# Editing a helical minibinder against a copper-binding four-helix bundle

A phenylalanine sits on the surface of our target, a four-helix bundle copper-binding protein from Bacteroidota. Beside it lie methionines, and around them a rim of charged side chains. A 67-residue minibinder lays two helices across this face. Every structure and binding effect described here is computed, and none is measured.

Target sequence: MNREACIEACLACVKTCEACVTNCVTKSGHEMDRTKCIQLCRDCAEVCTTCARLCARDSDFALDMCRMCAEVCKACAEECEKHATHGDEVCARCAEACQYCAEVCENMAVAA

Starting binder: MTEHERYMRKFRRLADRFMRAVRALRKADGEDDPRAFAEYIEATRGILAFMPKFFALVEREEREAAQ

Modelled complex:
């Protein structure tokens, strides 16, 4: 039950993080350094993908992965928000999805 | 110690390092801290390099459980 919400939130996060990586790479070298945002979004997408897969498989590793996912999603959301406050709508959508994913994953890890 | 237990232990060690590194990176957010970023990079590489081994173990266990 919580697993389905976690899977859906993780996959939405993957989608927005991958879009955000492309967006940040395209804008790299402009006014703001996007190196940290690119790195966090890439890692967040990979961690969320792994989390969704392990949750779908009912893996013994899933809950520990959810804890990791929540932490990196928080970091990613905070970094994306810096660019969102400067009008970057792609980063704004990513920050929102990552924040929600972090909340869902954290709730699942606590419930265990 | 079983193979599963060894993998769980290694995963937990890598996960703990990753979570500490991410928390440190978030804490340093208002400051340029290349040490925190470098540690984050290293911790991330460690856990992500281990992930294929996770999936191989999980797949073996699924096949064995289906027998």
């Amino acid at each position: 039950m919580n697993r389905e919400a976690c899977i859906e939130a993780c996959l939405a996060c993957v989608k927005t993080c991958e879009a955000c990586v492309t967006n940040c790479v395209t804008k790299s070298g402009h006014e703001m350094d996007r190196t940290k945002c690119i790195q966090l979004c890439r890692d967040c997408a990979e961690v969320c993908t792994t989390c969704a897969r392990l949750c779908a498989r009912d893996s013994d590793f899933a809950l520990d992965m959810c804890r990791m996912c929540a932490e990196v999603c928080k970091a990613c959301a905070e970094e994306c928000e810096k660019h969102a406050t400067h009008g970057d709508e792609v980063c704004a959508r990513c920050a929102e999805a990552c924040q929600y994913c972090a909340e869902v994953c954290e709730n699942m890890a606590v419930a265990a | 110690m079983t193979e599963h237990e060894r993998y769980m232990r290694k995963f937990r060690r890598l996960a703990d390092r990753f979570m500490r590194a991410v928390r440190a990176l978030r804490k340093a957010d208002g400051e340029d801290d290349p040490r925190a970023f470098a540690e984050y990079i290293e911790a991330t590489r460690g856990i992500l390099a281990f992930m294929p081994k996770f999936f191989a173990l999980v797949e073996r266990e699924e096949r064995e459980a289906a027998q």

## Round 1: F11->Y

The binder's F11, on helix 1, nestles among the target's F61, D64, M65 and M68. Computationally, the binder carrying F11->Y binds less favorably than the starting design. It finds no reliable pose, so I can only infer that this largely greasy pocket resists a buried hydroxyl.

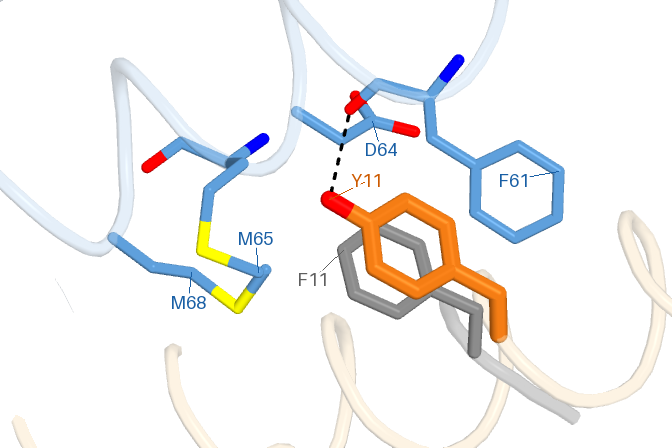
F11->Y, with the old side chain gray, the new one orange, and target residues F61, D64, M65 and M68 blue. The close-ups each come from a single predicted structure, whose polar contacts are dashed; the text goes by what most predictions agree on, which may be fewer bonds.

## Round 2: D33->E

The binder's D33, early in helix 2, has no lasting contact with the target. With D33->E, engagement likely intensifies, and the edit is kept. E33 forms a salt bridge with the target's K36, while the binder's D29 loses its bridge to the target's K82. The extra methylene probably brings the carboxylate within reach.

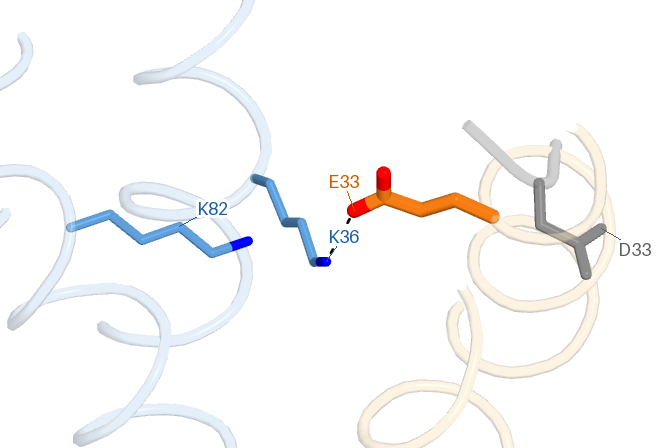
D33->E with target residues K36 and K82.

## Round 3: F55->D

On helix 2, the binder's F55 lies against the target's T50, R53, L54 and R57. The F55->D variant's predicted affinity decreases. Aspartate pairs with both arginines, but exposed salt bridges apparently cannot repay the lost nonpolar packing.

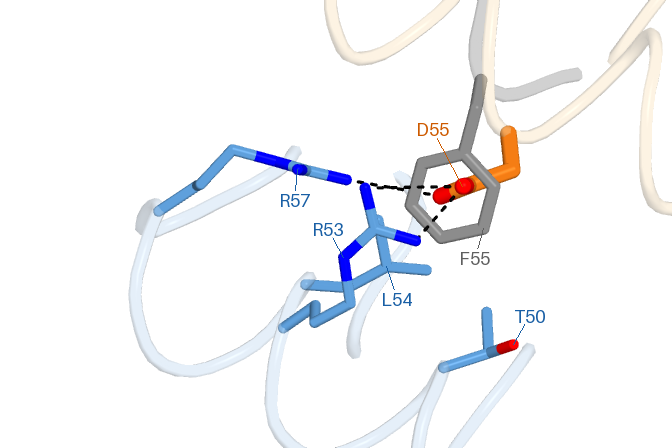
F55->D with target residues T50, R53, L54 and R57.

## Round 4: R26->K

The binder's R26, late in helix 1, bridges to the target's E71 and E78 and leans on K74, A75 and E78, despite K74's like charge. In the model, R26->K binds less favorably than the best design so far. Lysine keeps only the E71 bridge, and other contacts shift, with the binder's R23 letting go of E71. Arginine's longer, broader head probably spans this site better.

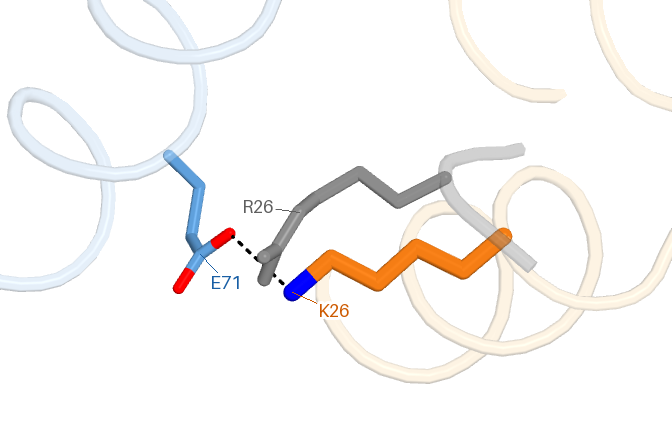
R26->K with the target's E71, the old binder laid onto the new pose.

## Round 5: V22->T

The binder's V22, on helix 1, touches the target's E71. With V22->T, engagement likely remains steady, and valine stays. Threonine makes the same contact, presumably because its shape is so similar, though the binder's R26 stops packing against the target's E78.

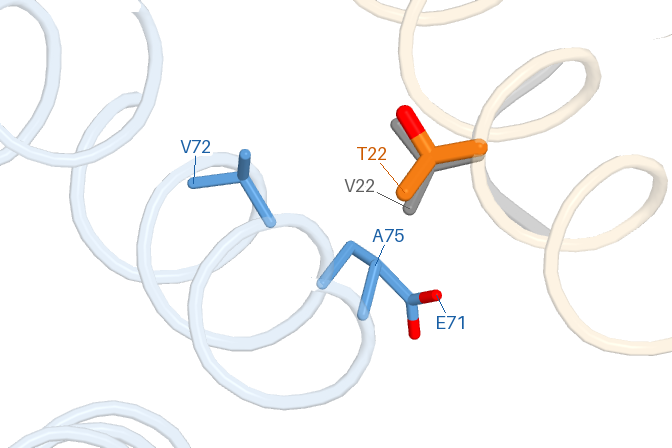
V22->T with target residues E71, V72 and A75.

## Round 6: A28->G

A28 sits in the binder's loop, without a steady target contact. The A28->G variant's predicted affinity falls sharply. Glycine makes no steady contact either, and the binder's M8 even gains one with the target's D60, so the contacts don't explain this. Glycine may loosen the turn between the helices.

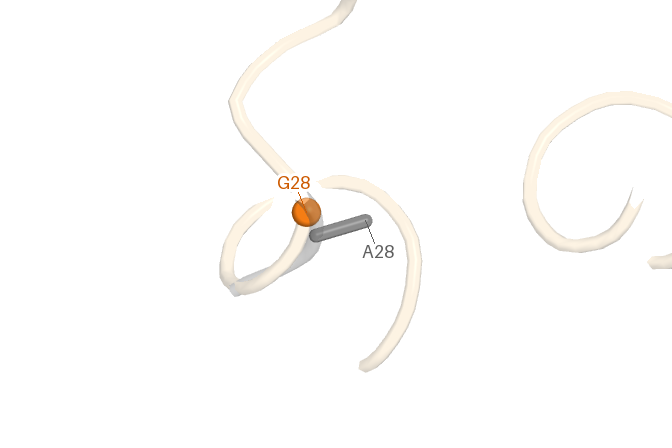
A28->G, with no target residue near enough to draw.

## Round 7: F18->Y

The binder's F18, on helix 1, covers the target's M68 and V72. Computationally, F18->Y binds less favorably than the best design so far. Tyrosine keeps those partners, while the binder's T44 slips off the target's D43. I suspect the hydroxyl is costly in such nonpolar surroundings.

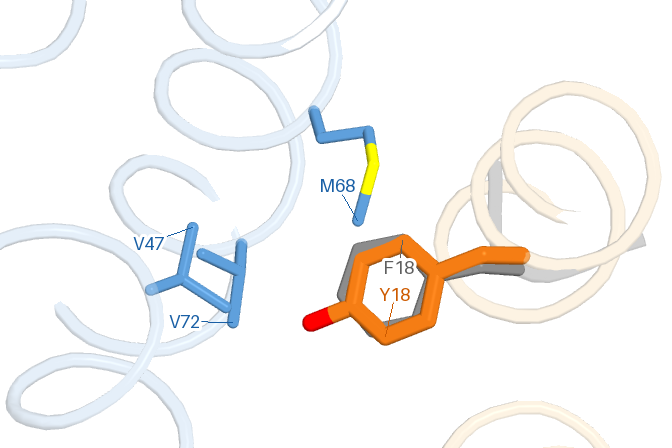
F18->Y with target residues V47, M68 and V72.

## Round 8: F55->L

We return to the binder's F55, resting on the target's T50, R53, L54 and R57. With F55->L, engagement likely strengthens, and the edit joins D33->E. Leucine only grazes T50, L54 and R57, and the binder's R26 and E62 lose their bridges to the target's E71 and R57, respectively. These contacts don't account for the gain; perhaps a smaller nonpolar side chain seats more easily.

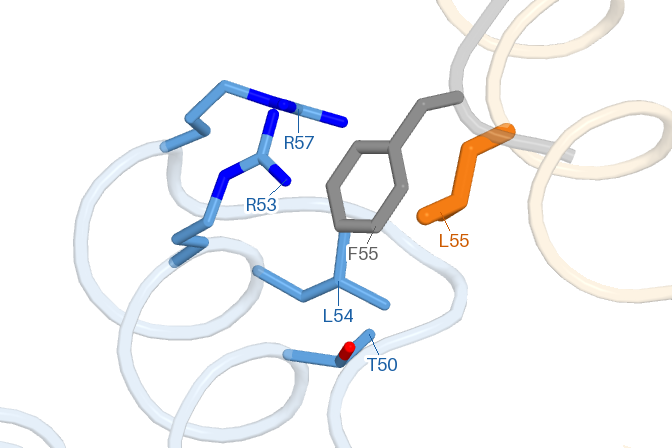
F55->L with target residues T50, R53, L54 and R57.

## Round 9: E59->R

The binder's E59, on helix 2, forms a salt bridge with the target's R57. The E59->R variant's computed affinity drops steeply. Arginine lands near the target's R53 and R57, most likely turning attraction into repulsion.

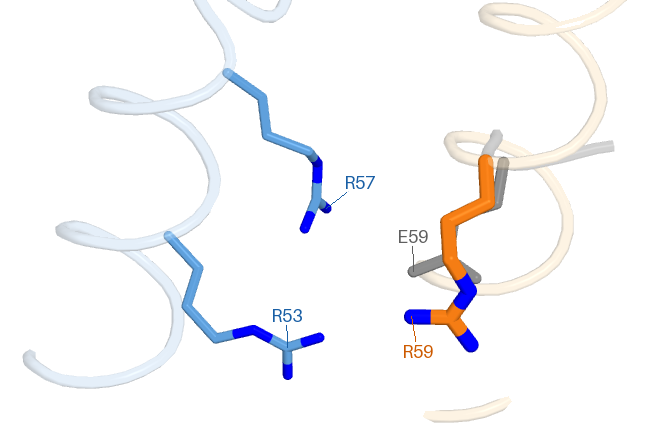
E59->R with target residues R53 and R57.

## Round 10: R26->Y

The binder's R26 now pairs with the target's E78 and lies along K74 and A75. R26->Y is predicted to bind far less favorably than the best design so far. No trustworthy pose emerges, but a rigid, neutral ring presumably cannot replace arginine's reach and charge.

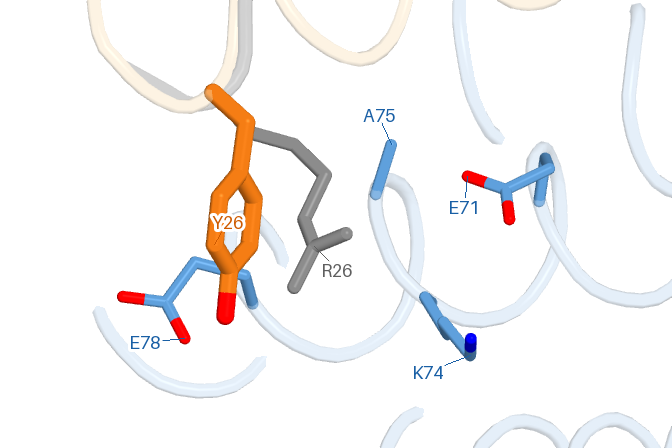
R26->Y with target residues E71, K74, A75 and E78.

## Round 11: M19->E

The binder's M19, on helix 1, stretches over the target's R67, M68 and E71. With M19->E, engagement likely fades. Glutamate keeps these neighbors, and both it and the binder's D16 bridge to R67, but the binder's R12 loses its bridge to the target's D64. That loss, or a charge beside the greasy M68, may outweigh the new pairs.

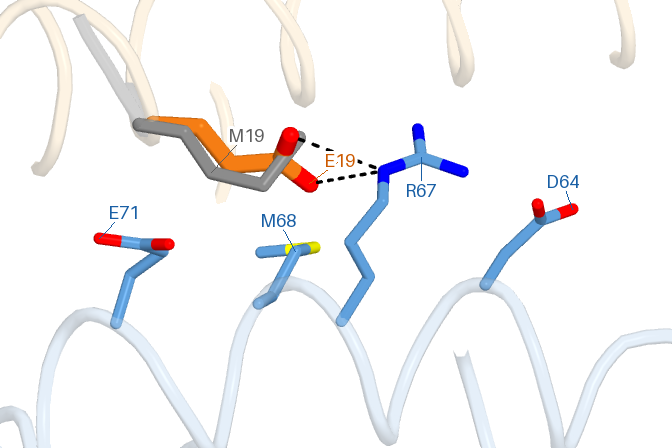
M19->E with target residues D64, R67, M68 and E71.

## Round 12: T44->S

Midway along helix 2, the binder's T44 meets the target's D43. The T44->S variant's predicted affinity is maintained, and threonine stays. Serine just brushes D43, and the binder's M51 leaves the target's T50, so the methyl group seems to matter little.

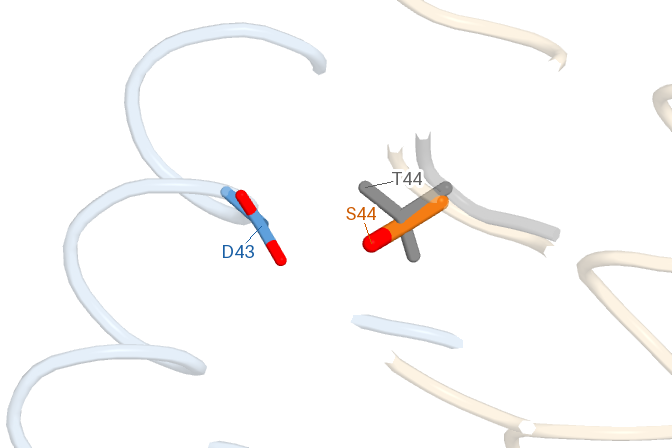
T44->S with the target's D43.

## Round 13: A15->G

The binder's A15, on helix 1, sits against the target's M68. Computationally, A15->G binds comparably to the best design so far, and it is not carried forward. Glycine hardly reaches M68, which suggests that alanine's contact is a minor one.

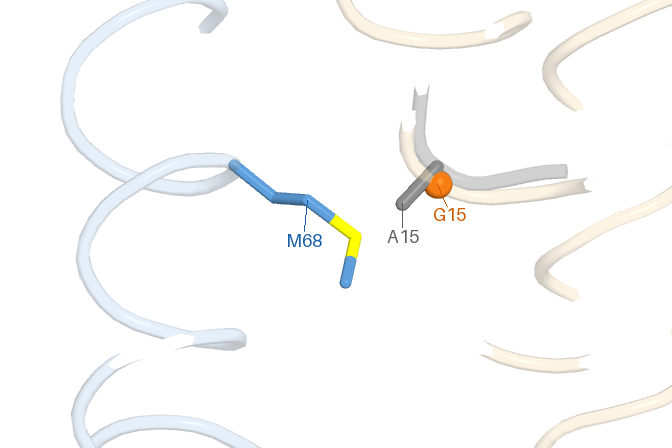
A15->G with the target's M68.

## Round 14: L55->Y

The binder's L55 lightly touches the target's T50, L54 and R57. With L55->Y, engagement likely weakens. Tyrosine packs against the target's R53 and L54, the binder's R12 settles on the target's D64, and the binder's E62 regains its bridge to R57. Added contacts don't explain a decline, though it fits a preference for a compact, nonpolar residue here.

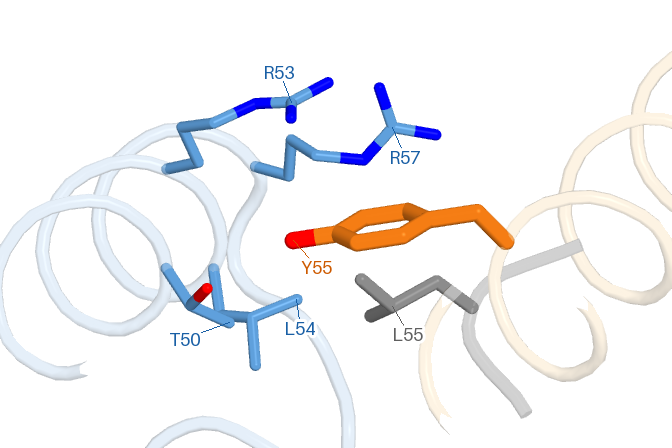
L55->Y with target residues T50, R53, L54 and R57.

## Round 15: R26->K

This edit recurs with the binder's L55 in place, where R26 bridges to the target's E78 and rests on K74 and A75. The R26->K variant's predicted affinity decreases greatly. The model cannot place this binder with confidence, so I can only infer that positive charge needs arginine's geometry here.

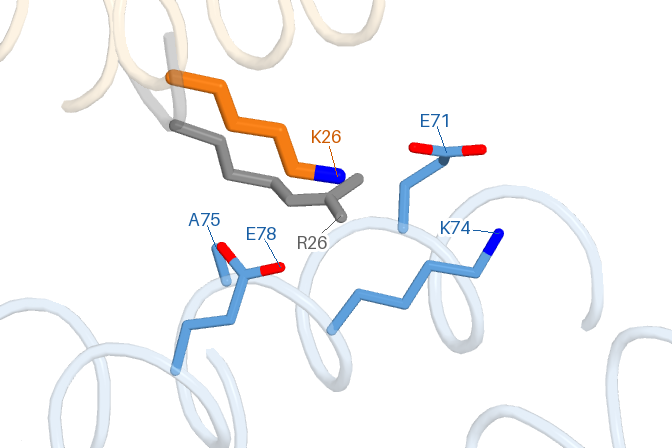
R26->K laid onto the earlier design's pose, with target residues E71, K74, A75 and E78.

## Round 16: F54->V

The binder's F54, on helix 2, packs against the target's F61. Computationally, F54->V binds far more favorably than the best design so far, and it is kept. Valine still touches F61, the binder's Y7 joins it there, and the binder's H4 and M8 reach the target's D60. Removing the bulky ring probably lets the start of helix 1 close in.

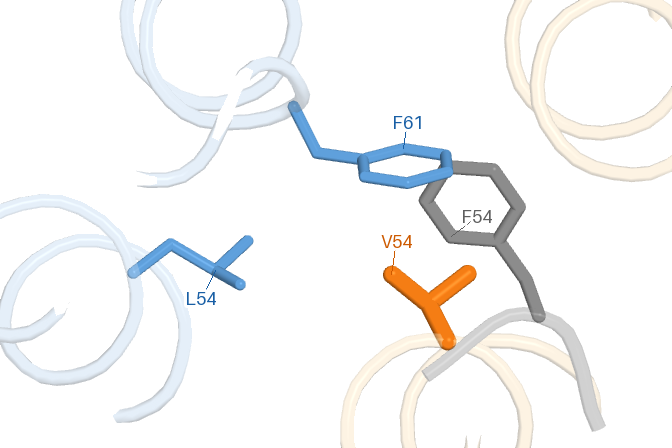
F54->V with target residues L54 and F61.

## D33->E, F55->L and F54->V together

The best design overall carries these three edits. It has a confidently modelled interface and is predicted to bind far better than the start.

Final binder: MTEHERYMRKFRRLADRFMRAVRALRKADGEDEPRAFAEYIEATRGILAFMPKVLALVEREEREAAQ

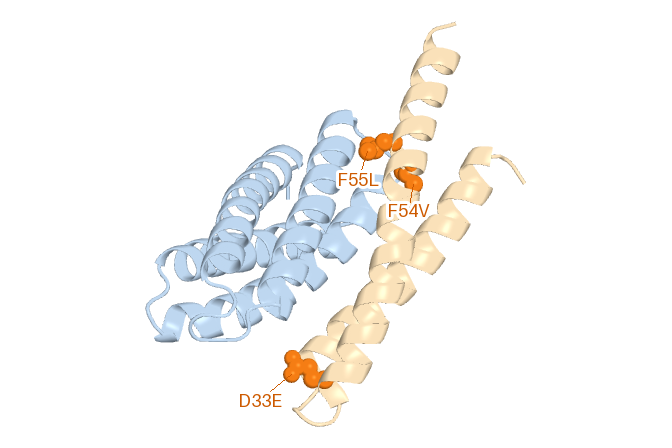
The whole final complex, target pale blue and binder pale orange, with the side chains that differ from the start as orange spheres.

## What this target wants

The predictions favor a nonpolar core over the target's F61, M65, M68 and V72. On the binder, that means phenylalanine rather than tyrosine at 11 and 18, and methionine rather than glutamate at 19. Helix 2 does better with smaller hydrophobic side chains, valine at 54 and leucine at 55, than with the aromatic rings tried there.

Around the rim, the predictions favor complementary charges with enough reach: the binder's E33 for the target's K36, its R26 for the target's E71 and E78, and its E59 for the target's R57. Binder positions 15, 22 and 44 tolerate the small changes tried. The models argue against glycine at 28, lysine or tyrosine at 26, aspartate at 55, and a positive charge at 59 facing the target's arginines.